The target is a bacterial RiboL-PSP-HEPN domain-containing protein: MEHKLIRTRSIIEDCQQHLDNTNSRNSIVEFYFTQYILIVLCAEVQEKIYQIVERRASTTRDVEIKNYVVSSVQRILRSVKKGEIAGFLGLFGQHIKEKLDTFLSEEEITIYNSAVEQRHNVAHKQGAQITFNELIKAVDIADKLVDSIYKALLCKKLI

The starting design is a 63-residue minibinder: MSEKKKKIVKISIIIIVFIVEGVIYLMSKNGDNDFPRDIKVEKEAEREIRRVMRETRRELKKQ

Modelled complex:
Amino acid sequence: MEHKLIRTRSIIEDCQQHLDNTNSRNSIVEFYFTQYILIVLCAEVQEKIYQIVERRASTTRDVEIKNYVVSSVQRILRSVKKGEIAGFLGLFGQHIKEKLDTFLSEEEITIYNSAVEQRHNVAHKQGAQITFNELIKAVDIADKLVDSIYKALLCKKLI
Amino acid sequence: MSEKKKKIVKISIIIIVFIVEGVIYLMSKNGDNDFPRDIKVEKEAEREIRRVMRETRRELKKQ
């Protein structure tokens, strides 16, 4: 599978190398790296969703309809939790939302949502309550989620 | 690890913490919105963090 979250994975790799070079695993700097990577993850997932929606909207010849759809995702999508993404995709049609819902297991959704939910704790200065390794797992699931959004909106083939 | 290398690592940690705290501060001003507001600030922070990591690696290899 081609990884979609290149920015996030690049910073993870560099942070891992730094932690090893400085022997600072399980330290305050790993905690701050976890918080920063979470910020980058949420931003990159959001950017990928905007790109996919814009590409889908570009299939219409009506520029005003395209602009409306692109503006709508920016106004409606308040977080990158799976349920909010699915809710937005449902505006394209119930069958699009249902297609999205077939790709990730409930366990995967729980892991992903728990991680991106921690952005709220970071923004309120409460700290991320997940580990660096838990965040890495969530990034792998986020790649799968972004791919699933692409398949739901842009692929007309069954499965 | 030498005392000079320990000081280099400690300085790198202080700088990284300062940069990340700055990003978190700017996020706290945006309220409950999960959207990143200032892509320029986030990308500048990433570049500075990467610079600190590269400089730390370079200094640790000298000795």

The site is mostly helical. It includes the target's aromatic Y32, F33 and Y36, a polar stretch with R7, S10, D14 and H18, and a flank with I39, R119, V122 and A123. Two binder helices, joined by a loop, lie against it.

Every structure and outcome here comes from computation, with nothing measured. Each round makes replacements in the baseline, the best binder so far.

## Round 1

What do D32->S, A45->W and E46->Q do together? They are predicted to weaken binding greatly, so the baseline stays. In the second helix, Q46 keeps a hydrogen bond to target R7 but gives up the salt bridge. W45 only grazes target Y36, where alanine sat snugly, suggesting a poor fit for the large ring. Loop position 32 stays peripheral.

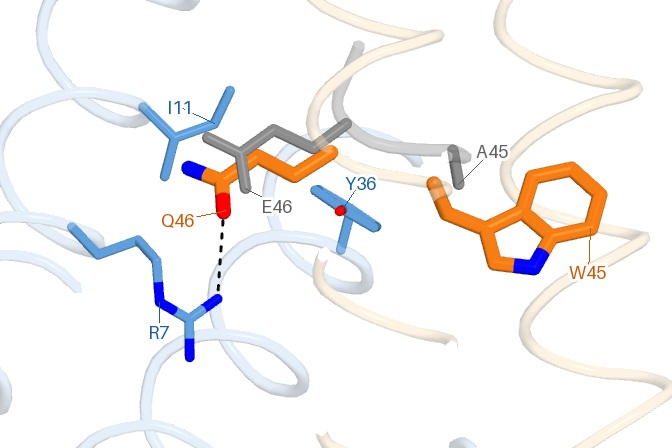
E46->Q and A45->W near target R7, I11 and Y36, with old side chains gray, new ones orange and target residues blue. Dashes in these pictures mark polar contacts in a single prediction; the text counts only contacts that most of the models share.

## Round 2

How does the binder respond to E21->V and D34->N? The result is a large predicted loss, and both are dropped. Valine in the first helix still touches target Y32 but cannot hydrogen-bond to it as glutamate does. The loop's backbone bond from position 34 to target R119 also disappears, so either replacement could be responsible.

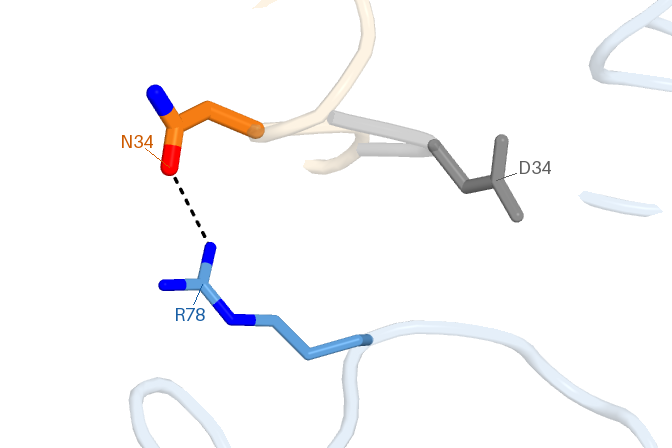
D34->N near target R78, with the old binder laid onto the new pose.

## Round 3

What follows from A45->V and T56->D in the second helix? Predicted binding falls sharply, and the baseline is unchanged. The original residues rest against target Y36 and H18, respectively. The variant cannot be placed reliably on the target, so contacts offer no explanation.

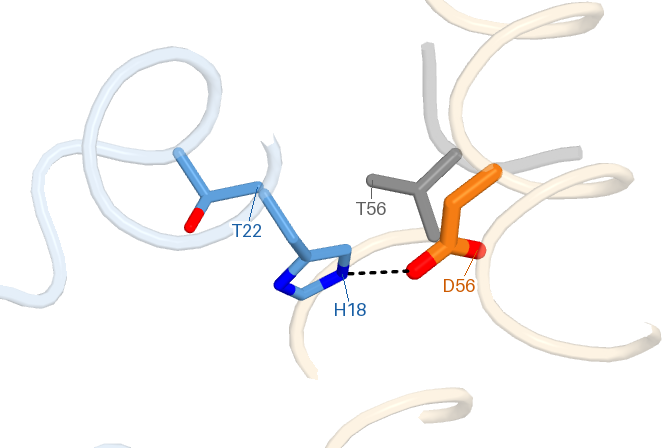
T56->D near target H18 and T22.

## Round 4

Where do I24->D and D32->Y lead? They bring a large predicted loss and are discarded. At position 24 in the first helix, nonpolar contact with target V122 gives way to a hydrogen bond with the backbone of target A123, which may not repay the cost of partly burying a charge. Binder V20 also leaves target Y36, while the new tyrosine merely brushes target R78.

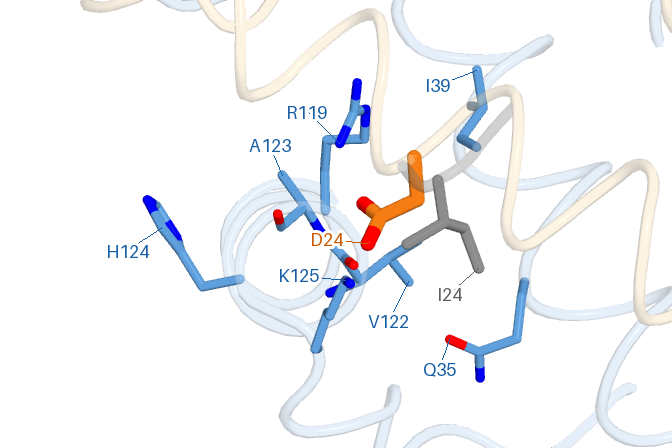
I24->D among target I39, R119, V122 and A123.

## Round 5

And I24->F with K43->M? This pair is predicted to weaken binding greatly, leaving the baseline in place. F24 reaches beyond target V122 to Y32, Q35 and I39, but binder M27 and P36 lose their contacts with target R119 and A43. The ring may displace its neighbours. Position 43 hardly meets target R7 either way.

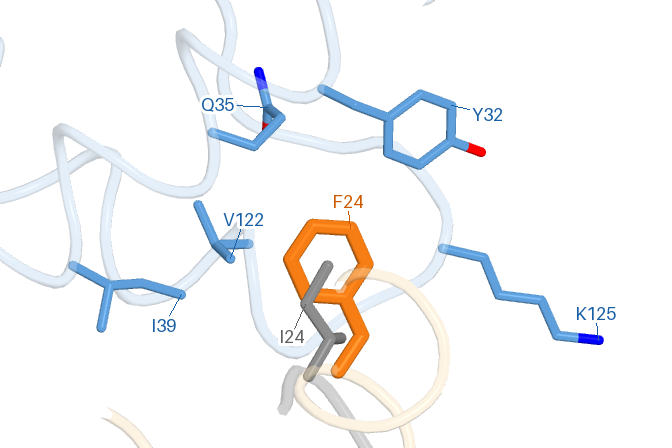
I24->F among target Y32, Q35, I39 and V122.

## Round 6

What comes of V17->I, E46->T and M53->I? They give a predicted gain and become the baseline. In the first helix, the longer I17 adds target I28 to its contact with Y32. T46 loses the salt bridge to target R7 but adds a hydrogen bond to target Y36. Farther along the second helix, I53 keeps target D14 and H18 while releasing F33. No one replacement can be credited, but that salt bridge appears dispensable.

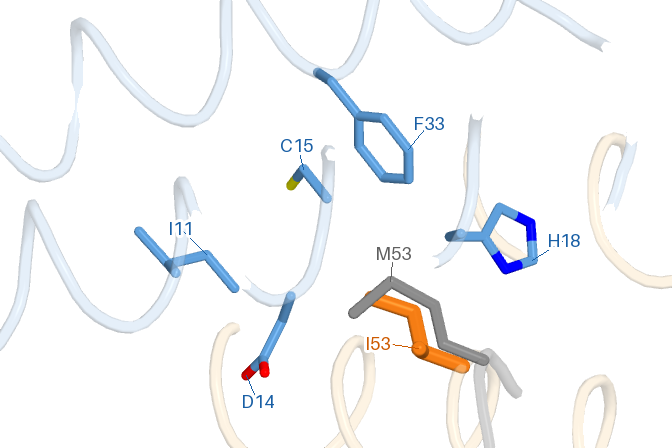
M53->I near target D14, H18 and F33.

## Round 7

How do I13->N and V20->I fare in the first helix? They are predicted to strengthen binding, and both carry forward. N13 stays against target V29 and adds hydrogen bonds to target H18 and S24, as an amide can and isoleucine cannot. I20 extends its contact from target Y32 and Y36 to F33, plausibly filling the aromatic patch better.

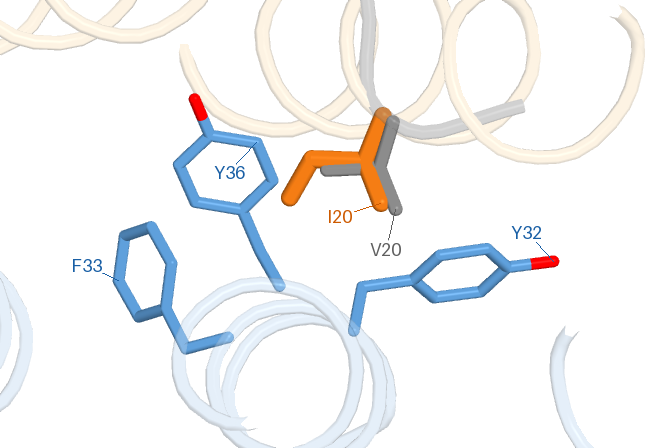
V20->I against target Y32, F33 and Y36.

## Round 8

What happens with I17->F, I24->N and N33->D? Predicted binding weakens, and none is kept. F17 still meets target Y32, but polar N24 no longer sits firmly against target V122. In the loop, D33 loses the hydrogen bond to target R78. The bonds from binder N13 to target S24 and binder E21 to target Y32 also go, suggesting a disturbed first helix.

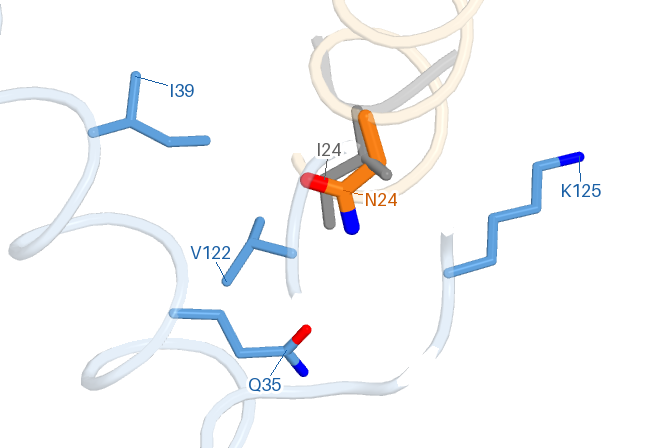
I24->N near target Q35, I39, V122 and K125.

## Round 9

What is the effect of V9->N, N33->E and F35->V? Predicted binding is about level, so the baseline stands. N9 adds a hydrogen bond to the backbone of target T22, while E33 loses one to target R78. At the start of the second helix, V35 keeps target Q46 but releases R78, S79 and V80. These shifts may cancel or simply matter little.

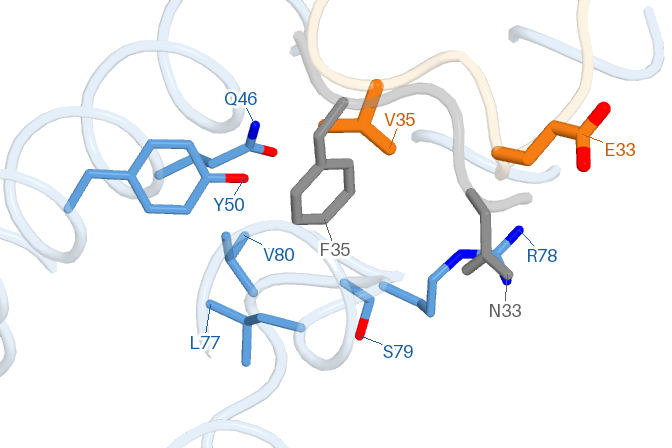
F35->V and N33->E near target Q46, R78, S79 and V80.

## Round 10

How about R50->L and T56->L? They produce a predicted loss and are set aside. Leucine at 50, in the second helix, touches target D14 but cannot reproduce arginine's salt bridge to it or hydrogen bond to target S10. L56 loosens the contact with target H18. Both changes could contribute.

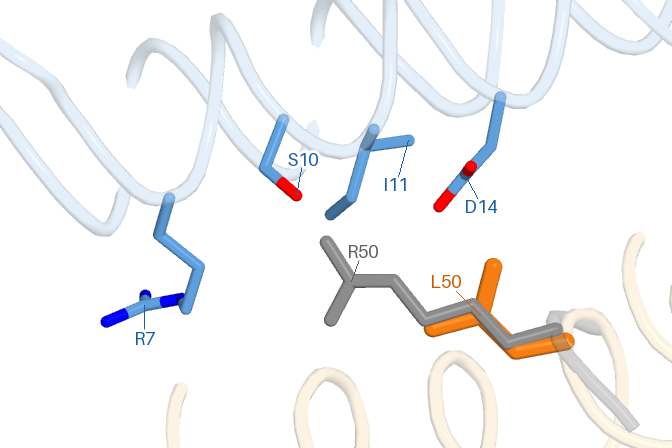
R50->L near target S10, I11 and D14.

## Round 11

What if the replacements are M27->L and R50->K? Predicted binding barely changes, and the baseline remains. Lysine preserves the bonds to target S10 and D14, suggesting that either long, positive side chain serves. L27, in the first helix, keeps target I39 and loses R119 and A123 with no evident penalty.

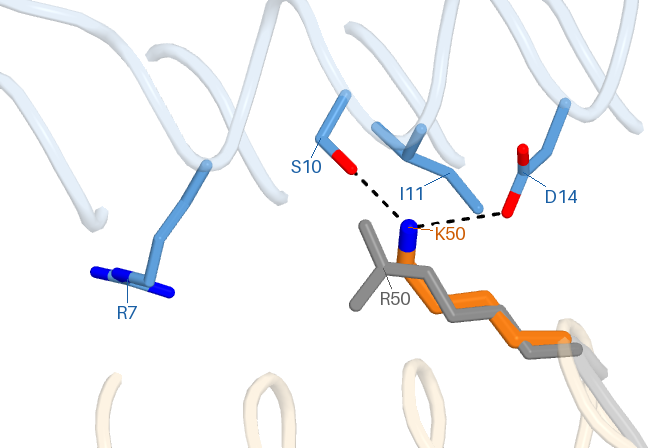
R50->K near target S10, I11 and D14.

## Round 12

What do F35->A and I39->R bring? There is no clear predicted gain or loss, and neither is adopted. Alanine gives up the ring's contacts around target Q46 and R78. Nearby in the second helix, R39 forms a salt bridge with target E47 but approaches the like charge of target R7, which may offset it.

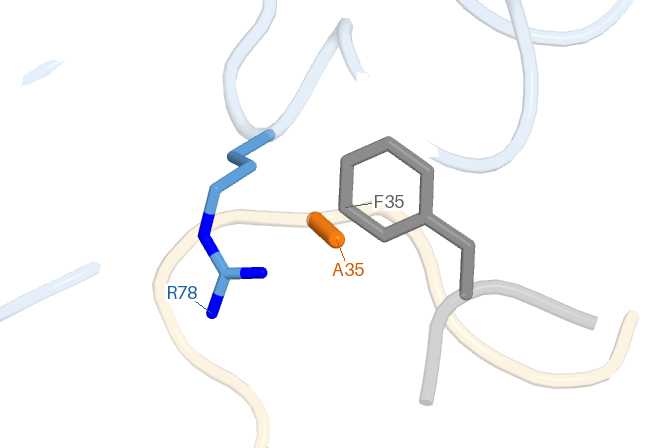
F35->A near target R78, with the old binder laid onto the new pose.

## Round 13

How do D32->K, F35->H and I39->M compare? Predicted binding is much the same, so the baseline holds. K32 finds no lasting partner, H35 shifts to target Y50, and M39 keeps only target E47. This end of the interface seems tolerant.

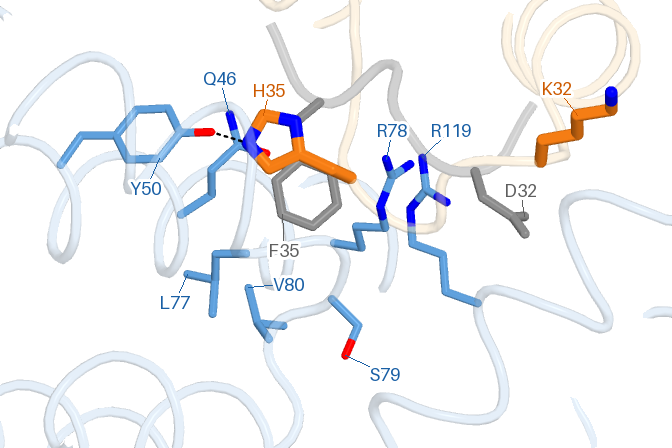
F35->H and D32->K near target Q46, Y50 and R78.

## Round 14

What about I39->L with R50->K? Predicted binding is again essentially unchanged, as is the baseline. L39 retains target A43 and E47 while losing Q46, and K50 once more engages target S10 and D14. Both replacements conserve the original chemistry, which probably explains the tie.

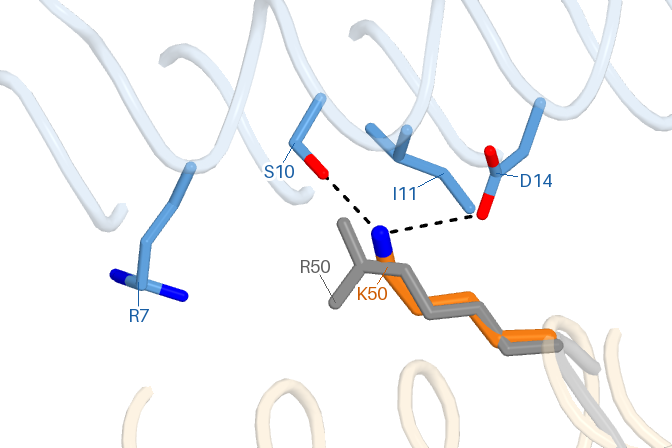
R50->K beside target R7, S10, I11 and D14.

## Round 15

What results from E42->I and A45->G in the second helix? The pair is predicted to strengthen binding and forms the new baseline. I42 loses a salt bridge to target R7, keeps its backbone bond to target Y36, and trades contact with target V40 for I39. G45 scarcely touches target Y36, while binder F35 gains target A43, E47 and Y50. The helix may settle into a better fit, though neither replacement is tested alone.

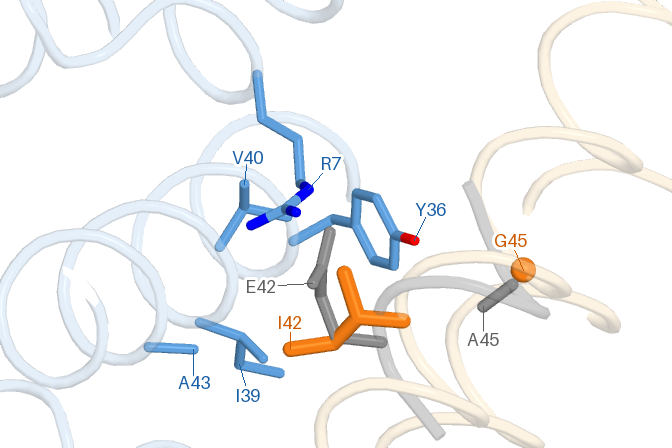
E42->I and A45->G near target R7, Y36, I39 and V40.

## Round 16

Where do I20->Y, K43->D and T56->L take the design? They give a predicted loss and are not retained. D43 turns a like-charge encounter with target R7 into a salt bridge. However, Y20 exchanges target F33 for Q35, and L56 again loosens from target H18. Binder N13 and E21 lose their bonds to target S24 and Y32, and these losses may outweigh the new charge pair.

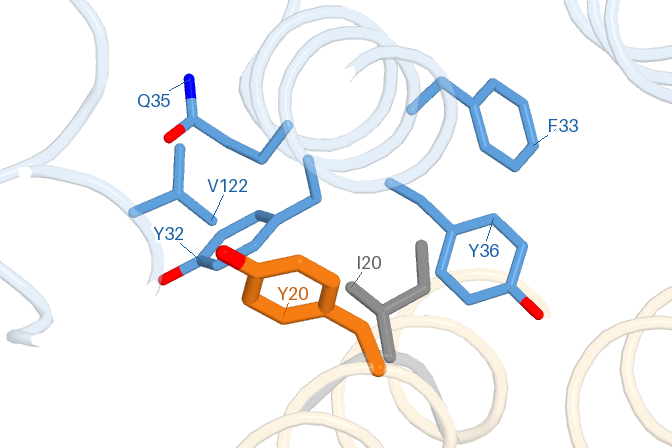
I20->Y among target Y32, F33, Q35 and Y36.

## Round 17

What do I17->P, E21->Q and I49->T do? They are predicted to weaken binding, so the baseline stays. P17 still touches target Y32, but proline tends to distort helices. Q21 loses the hydrogen bond to that tyrosine, and the smaller, polar T49 leaves target Y36. Any of these could contribute.

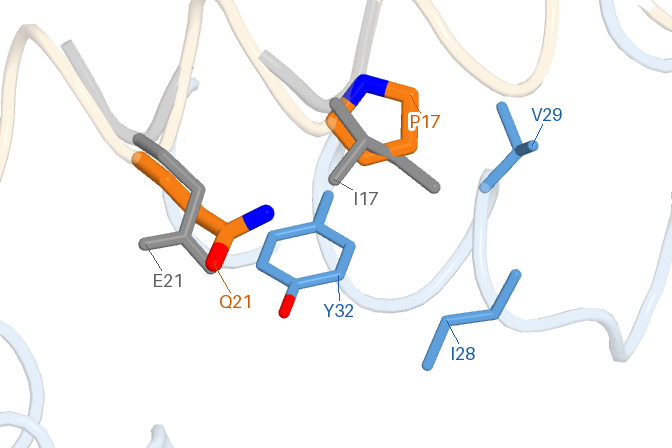
I17->P and E21->Q near target I28, V29 and Y32.

## What the target asks for

The best design comes from round 15 and carries V17->I, E46->T, M53->I, I13->N, V20->I, E42->I and A45->G. Its modelled interface is confident, and it is predicted to bind far more strongly than the start.

Its sequence is: MSEKKKKIVKISNIIIIFIIEGVIYLMSKNGDNDFPRDIKVIKEGTREIRRVIRETRRELKKQ

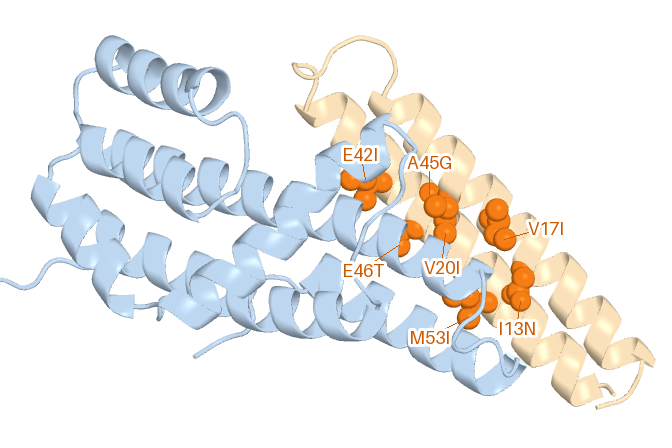
The final complex, with the target pale blue, the binder pale orange and side chains that differ from the start as orange spheres.

Because replacements come in groups, lessons about single positions are inferences. The predictions favor aliphatic side chains on the target's aromatic patch: binder I16, I17, I20 and I49 cover Y32, F33 and Y36. Isoleucine also suits binder position 24 by target V122, position 42 by target I39, and position 53 by target D14 and H18.

Around this core, the predictions favor specific polar partners: binder N13 for target H18 and S24, E21 for target Y32, T46 for target Y36, and arginine or lysine at 50 for target S10 and D14. Binder position 45 does best small, and 56 as threonine. Binder positions 35 and 39 accept varied side chains, and salt bridges to target R7 appear optional.

The predictions disfavor designs with aromatic rings at binder positions 17, 20 or 24, polar residues at 24, larger residues at 45, proline within the first helix, or replacements that break the polar bonds at 21 and 50.